Engineer: The target is gas vesicle protein GvpU from Bacillaceae.

Target sequence: MDDLLLTYVKAANQKDFSIDLTLNVNGALVTGTTVSASKYLQSLSESLEEGDEVSKAISEKLAEASQSAEERDQEDVRFVHLKNAQVYNGDAQPTPSEEEFYWRGKVEEVDGFFLGKIDAKD

Starting minibinder sequence: HFSSKFSKKERERFENFMKFYEFLLEEKGVEDKEEALERFEEILEEYGIKLSAAEIVNIIFKMAANQ

Structure prediction before any mutation:
Amino acid sequence: MDDLLLTYVKAANQKDFSIDLTLNVNGALVTGTTVSASKYLQSLSESLEEGDEVSKAISEKLAEASQSAEERDQEDVRFVHLKNAQVYNGDAQPTPSEEEFYWRGKVEEVDGFFLGKIDAKD
Amino acid sequence: HFSSKFSKKERERFENFMKFYEFLLEEKGVEDKEEALERFEEILEEYGIKLSAAEIVNIIFKMAANQ
Repeated sequence: MDDLLLTYVKAANQKDFSIDLTLNVNGALVTGTTVSASKYLQSLSESLEEGDEVSKAISEKLAEASQSAEERDQEDVRFVHLKNAQVYNGDAQPTPSEEEFYWRGKVEEVDGFFLGKIDAKD
Repeated sequence: HFSSKFSKKERERFENFMKFYEFLLEEKGVEDKEEALERFEEILEEYGIKLSAAEIVNIIFKMAANQ
């Protein structure tokens, strides 16, 4: 079980492979698409580029961290990163209900998973 | 040839899954080539991608050439 999830995480980090997953984390379902740690950091950096001086400074540090993560010798695979993510907490609607976001979580905290995204239905 | 048999979306999905196969070859080494092919085919089937016999053969030759 953990080995298969780790395989998808490693493939995302090393080959930019993406796959839709739905993870069970402490009774919540987290659904999204895998991304590399580098792309996760780059996306956060880009979201802060147009902000105030503090946000721009953080953006610059995140961009530097993203480049370091691309140096892929011994990536830390303790975390799985998702784009277009939503969380279901037992409600019919996800959180956020209308938007998708980037999500990061510990692989150790995943109780189980399946391939595919959950789509909210009208 | 290859591109004419698949839509743009199908080609992009196939290319994405070729990244996964390449990862498996590199992480598991050449002695695991058959296991890597089996997992690649499993992923394609889970995502609803069926390959013709000719397409499968082309993938196998391409994978062997990357040894």

Analyst: All structures and effects on binding here are computed by a model rather than measured.

Engineer: What does F20E, in the binder's first helix, do?

Analyst: It is predicted to impair binding severely. Binder F20 rests against target T7, Y8, A11 and F17, and with glutamate there the model finds no reliable bound arrangement. A charged group is probably a poor substitute for an aromatic ring on this largely nonpolar patch. The starting design remains our reference.

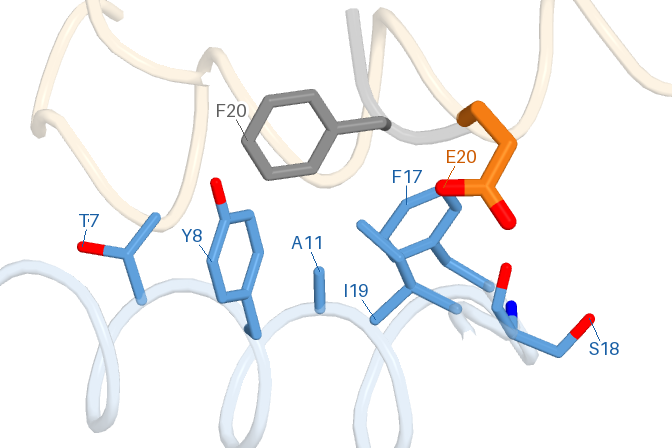
F20E overlaid on the earlier pose near target T7, Y8, A11 and F17, with the old side chain gray, the new one orange and target residues blue. Dashes in these pictures mark polar contacts in a single prediction; the text counts only contacts that most of the models share.

Engineer: What about S4N/K19R/E46K/M63F, spread over a loop and all three helices?

Analyst: Predicted binding is about the same, so the reference stays. Binder K19 lies against target K15 and F17, while arginine trades the F17 contact for hydrogen bonds to the backbone of K15 and D16. E46K gives up a contact with target L115. Binder positions 4 and 63 have no consistent contact before or after.

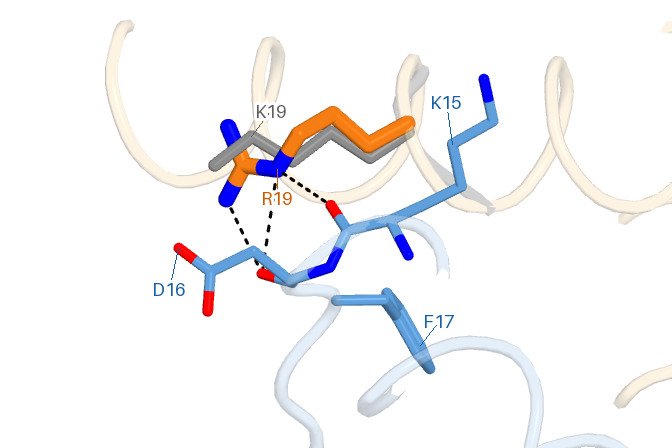
K19R beside target K15, D16 and F17.

Engineer: And F17K in the binder's first helix?

Analyst: That is predicted to improve binding, and the design becomes the reference. The binder's F17 leans on the target's own F17, whereas the lysine has no regular partner. The contacts do not explain the gain.

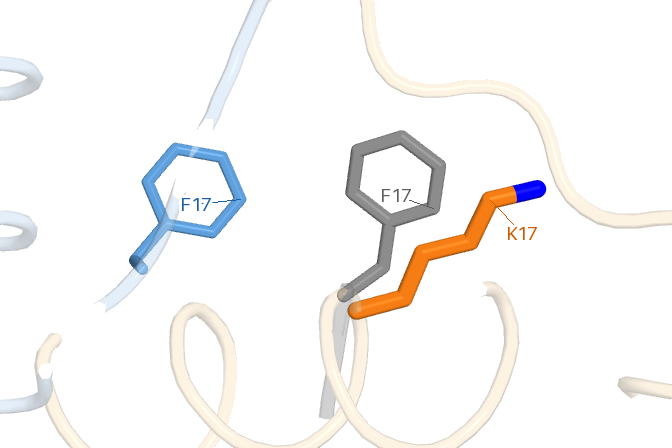
Binder change F17K beside target F17.

Engineer: With K17 carried forward, how does K19R fare alone?

Analyst: It leaves predicted binding essentially unchanged and is not kept. Arginine again holds on to target K15, lets go of target F17 and hydrogen-bonds to the backbone of K15 and D16. Its guanidinium group suits backbone carbonyls, but the gain may only offset the lost packing.

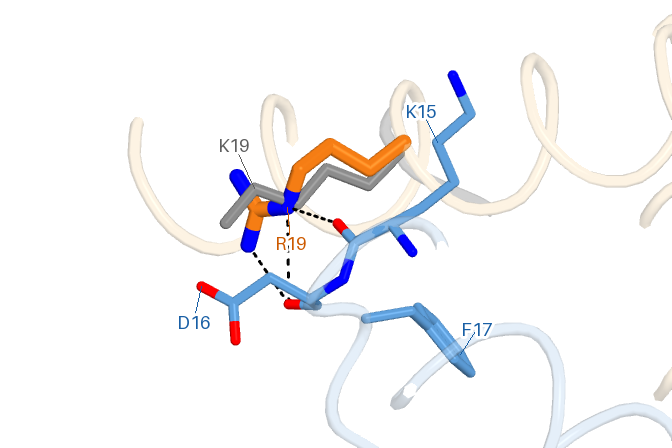
K19R with target K15, D16 and F17.

Engineer: Suppose we shorten an acid further along that helix, with E26D.

Analyst: No real difference in binding is expected, and the reference stands. Both glutamate and aspartate form a salt bridge with target K15, whose long, flexible side chain can probably reach either.

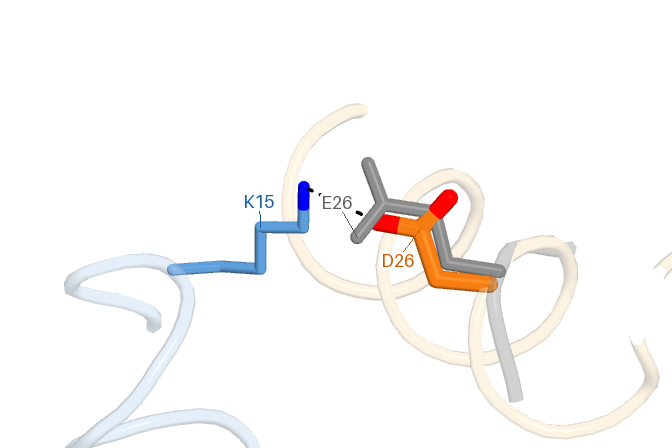
E26D next to target K15.

Engineer: What does A53D do in the third helix?

Analyst: Modelled binding stays level, so the change is set aside. Neither alanine nor aspartate engages the target consistently, which may be why the added charge is tolerated.

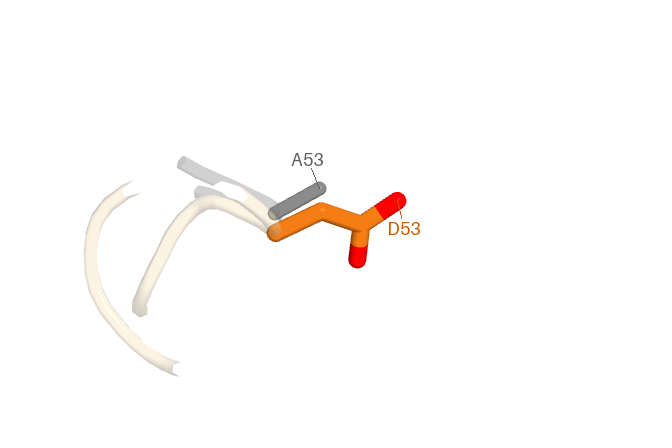
A53D, with no target residue near enough to draw.

Engineer: How about E27Y, back in the first helix?

Analyst: The prediction is that it greatly impairs binding, so we keep E27. That glutamate only grazes target K10, yet with tyrosine the binder cannot be placed with confidence. Lost charge attraction or added bulk could matter, but so light a contact hardly explains the size of the effect.

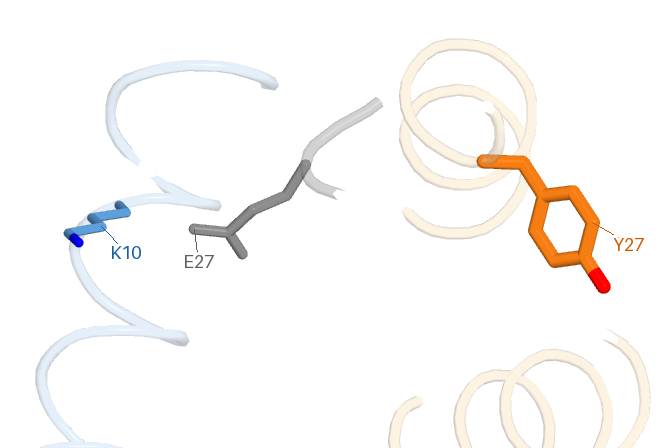
E27Y laid onto the earlier pose beside target K10.

Engineer: What happens with E22D/F23L/E27K/Y47Q, across the first two helices?

Analyst: Together they are predicted to impair binding sharply, and none is kept. In the reference, binder E22 touches target K15, F23 covers target K10, A11, Q14 and K15, and E27 brushes target K10. Binder Y47 lies against target L4 and T7, with a backbone hydrogen bond to Y8. The new design yields no dependable complex, and the loss cannot be assigned to one change.

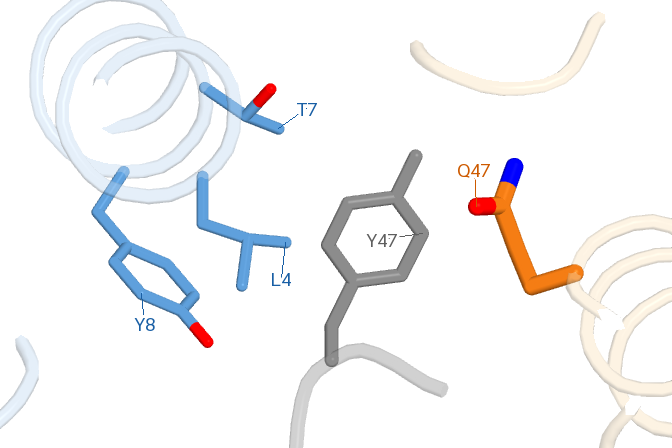
Y47Q superimposed on the earlier pose near target L4, T7 and Y8.

Engineer: And the nonpolar substitutions F20L/F23M/L24I/G48A, in the same two helices?

Analyst: Predicted binding is badly impaired, and the reference holds. Binder F20 and F23 normally spread over the target helix, while L24 just reaches target T7 and G48 skims target Y8 and L115. After the changes, no convincing bound structure emerges. Flat rings may fit this surface better than other hydrophobic shapes, though this design does not isolate them.

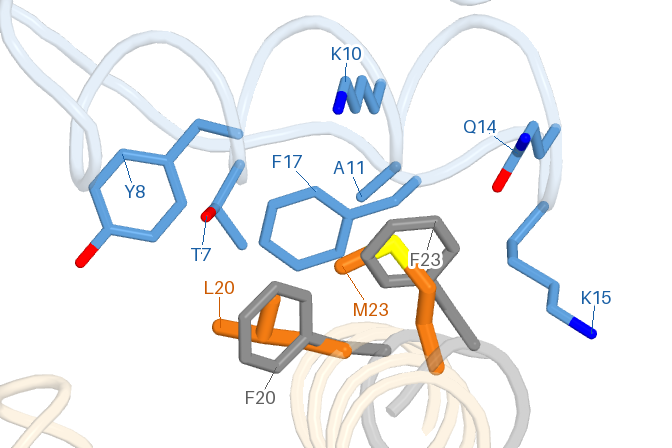
F20L and F23M with target T7, Y8, K10, A11, Q14, K15 and F17.

Engineer: What if we rearrange the charges with E22M/E26K/E27D/Y47E?

Analyst: This is predicted to impair binding heavily, so it is dropped. Binder E22 and E26 both meet target K15, and these changes remove one negative charge and reverse the other. They also shorten the acid near target K10 and put a new one where tyrosine meets target L4. Repulsion from K15 is plausible, but there is no trustworthy pose to confirm it.

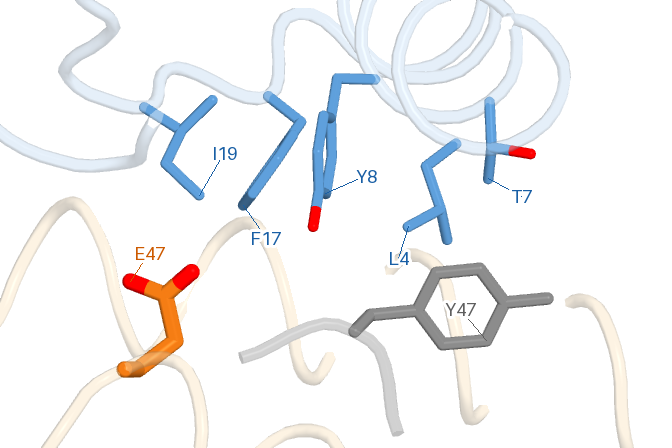
Y47E placed on the earlier pose among target L4, T7, Y8, F17 and I19.

Engineer: How does E22D/F23Y/E26A/Y47H compare with the reference?

Analyst: It falls far short, with predicted binding strongly impaired, and is discarded. Alanine cannot keep the salt bridge to target K15, and the neighbouring acid at binder position 22 is shortened. Tyrosine adds a hydroxyl to the ring over target A11, and histidine offers target L4 and T7 a smaller, more polar ring. Any of these could contribute, and the binder's placement becomes uncertain.

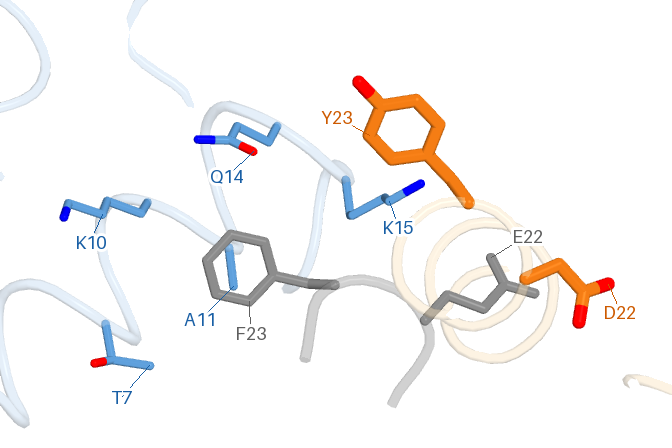
F23Y and E22D overlaid on the earlier pose by target K10, A11, Q14 and K15.

Engineer: What does F23L do by itself?

Analyst: It alone is predicted to impair binding drastically, so F23 stays. The ring lies over the small target A11 and against K10, Q14 and K15, whose side chains have nonpolar stems. Leucine gives no reliable complex, perhaps because its smaller, branched shape cannot span that surface.

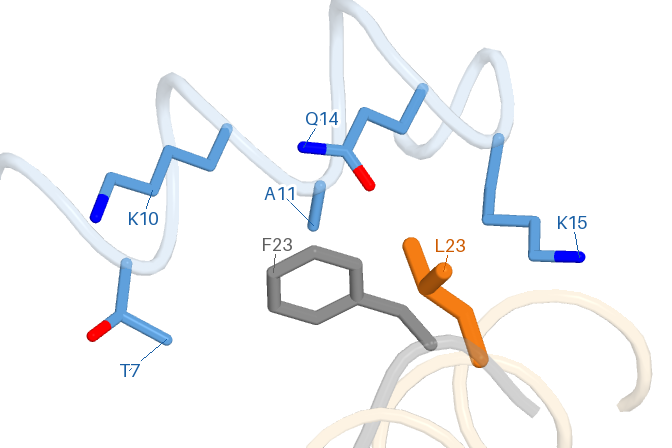
F23L on the earlier pose with target K10, A11, Q14 and K15.

Engineer: And I56L in the third helix?

Analyst: Binding is predicted to be much as before, and the reference is unchanged. Neither residue makes lasting contact with the target, and the two are alike in size and hydrophobicity.

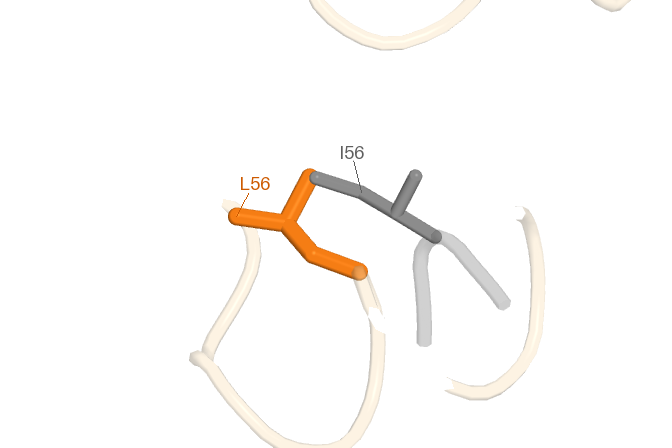
I56L, with no target residue within drawing range.

Engineer: What comes of combining K19R/E26D/Y47N/A53D?

Analyst: This design is predicted to improve binding greatly and becomes the reference. Binder R19 adds hydrogen bonds to the backbone of target K15 and D16, D26 preserves the salt bridge to K15, and D53 still has no regular partner. N47 gives up the tyrosine's contacts with target L4, T7 and Y8. Elsewhere, binder F61 gains contact with target L4, and binder I49 loses target F17.

The other three changes are each neutral alone, which points to Y47N or to the combination. Removing the tyrosine may make room for F61, but Y47N never appears alone, and the other designs replacing Y47 fare poorly alongside their own additional changes.

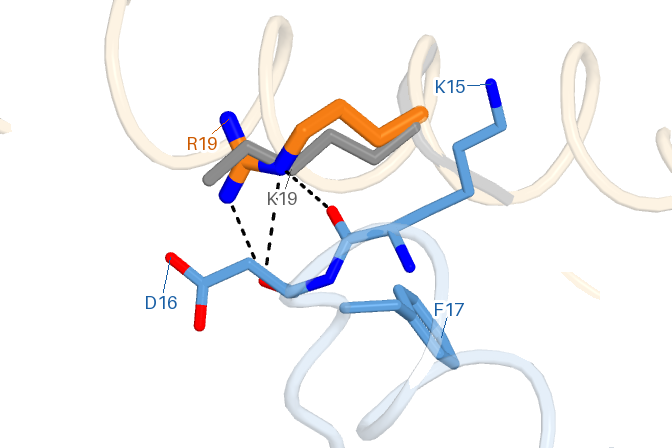
K19R alongside target K15, D16 and F17.

Engineer: From that reference, what about K8E/R19K/N58Q/F61L, in the first and third helices?

Analyst: A large impairment of binding is predicted, so these are not adopted. Lysine at binder position 19 loses the backbone hydrogen bonds and only grazes target K15 and D16. Binder F61 sits against target L4 and Y8, which leucine fails to engage. Binder positions 8 and 58 have no consistent contact either way, so R19K and F61L are the likelier causes, though their shares are unknown.

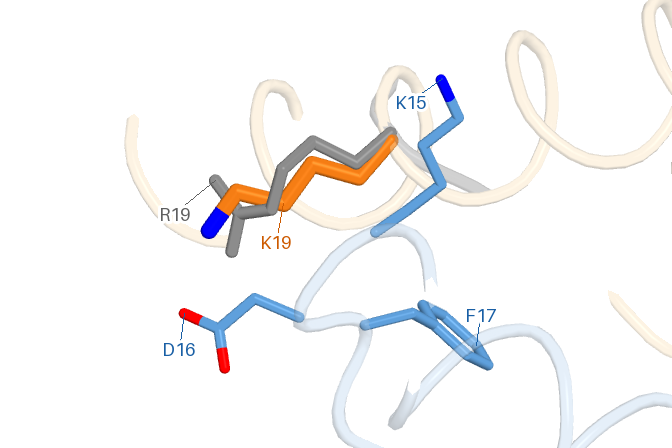
R19K near target K15, D16 and F17.

Engineer: How does F23M do as a single change?

Analyst: It is predicted to impair binding severely, and the reference keeps F23. The ring's packing against target K10, A11, Q14 and K15 gives way to an uncertain pose. Methionine is flexible and leucine is branched, yet neither substitutes, suggesting that the ring's shape matters.

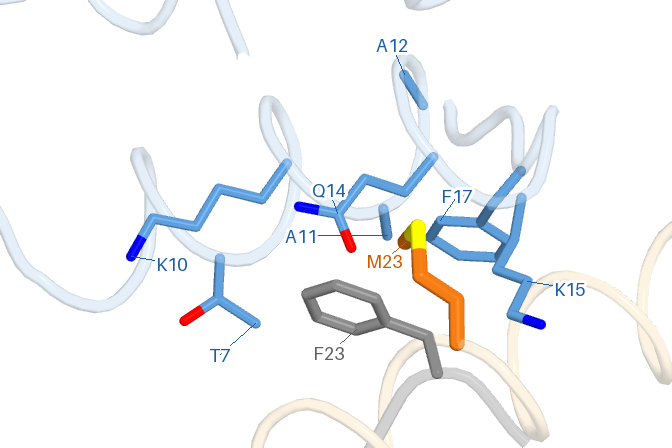
F23M laid over the earlier pose near target K10, A11, Q14 and K15.

Engineer: What about K17F/E35K/E41K/N66Q, across all three helices?

Analyst: Computed binding hardly moves, so the reference stays. Binder K17 only brushes target F17, and phenylalanine restores packing there. The other changed positions have no regular target contact before or after. Binder V57 gains contact with target L115, while binder D53 comes near the like-charged target D20. These effects may cancel, but again a ring at binder position 17 brings no evident benefit.

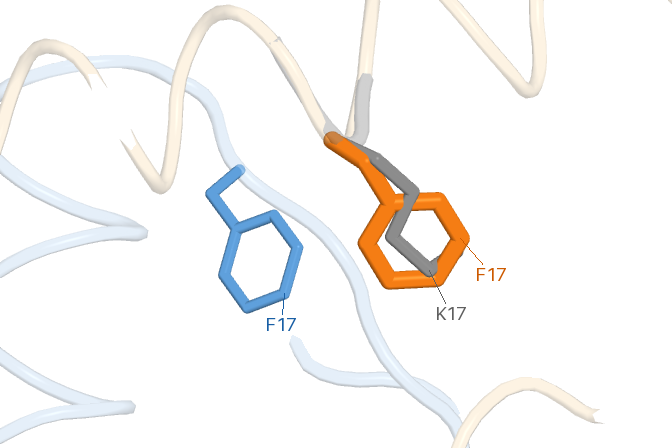
Binder change K17F next to target F17.

Engineer: Which design is best overall?

Analyst: The one carrying F17K/K19R/E26D/Y47N/A53D, which is predicted to bind far better than the start and has a confidently modelled interface.

Its sequence is: HFSSKFSKKERERFENKMRFYEFLLDEKGVEDKEEALERFEEILEENGIKLSDAEIVNIIFKMAANQ

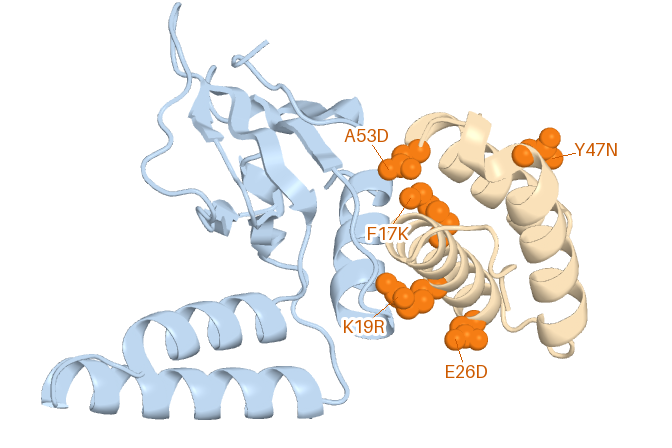
The final complex, with the target pale blue, the binder pale orange and the side chains of F17K/K19R/E26D/Y47N/A53D as orange spheres.

Engineer: So what does this target want from a binder?

Analyst: The predictions favor phenylalanines along the target helix: binder F20 against target T7, Y8, A11 and the loop residue F17, binder F23 against K10, A11, Q14 and K15, and binder F61 against L4 and Y8. The evidence for the ring itself is strongest at position 23.

Around that core, they favor acids at binder positions 22 and 26 to pair with target K15, with either length serving at 26. Hydrogen-bonding side chains engage the target backbone, binder N16 at S18 and binder R19 at K15 and D16. R19 and the small polar N47 are favored as part of a combination.

They argue against glutamate at binder position 20, leucine or methionine at 23, and tyrosine at 27. Combinations that strip away the acids facing target K15, or remove binder R19 and F61 together, are also disfavored.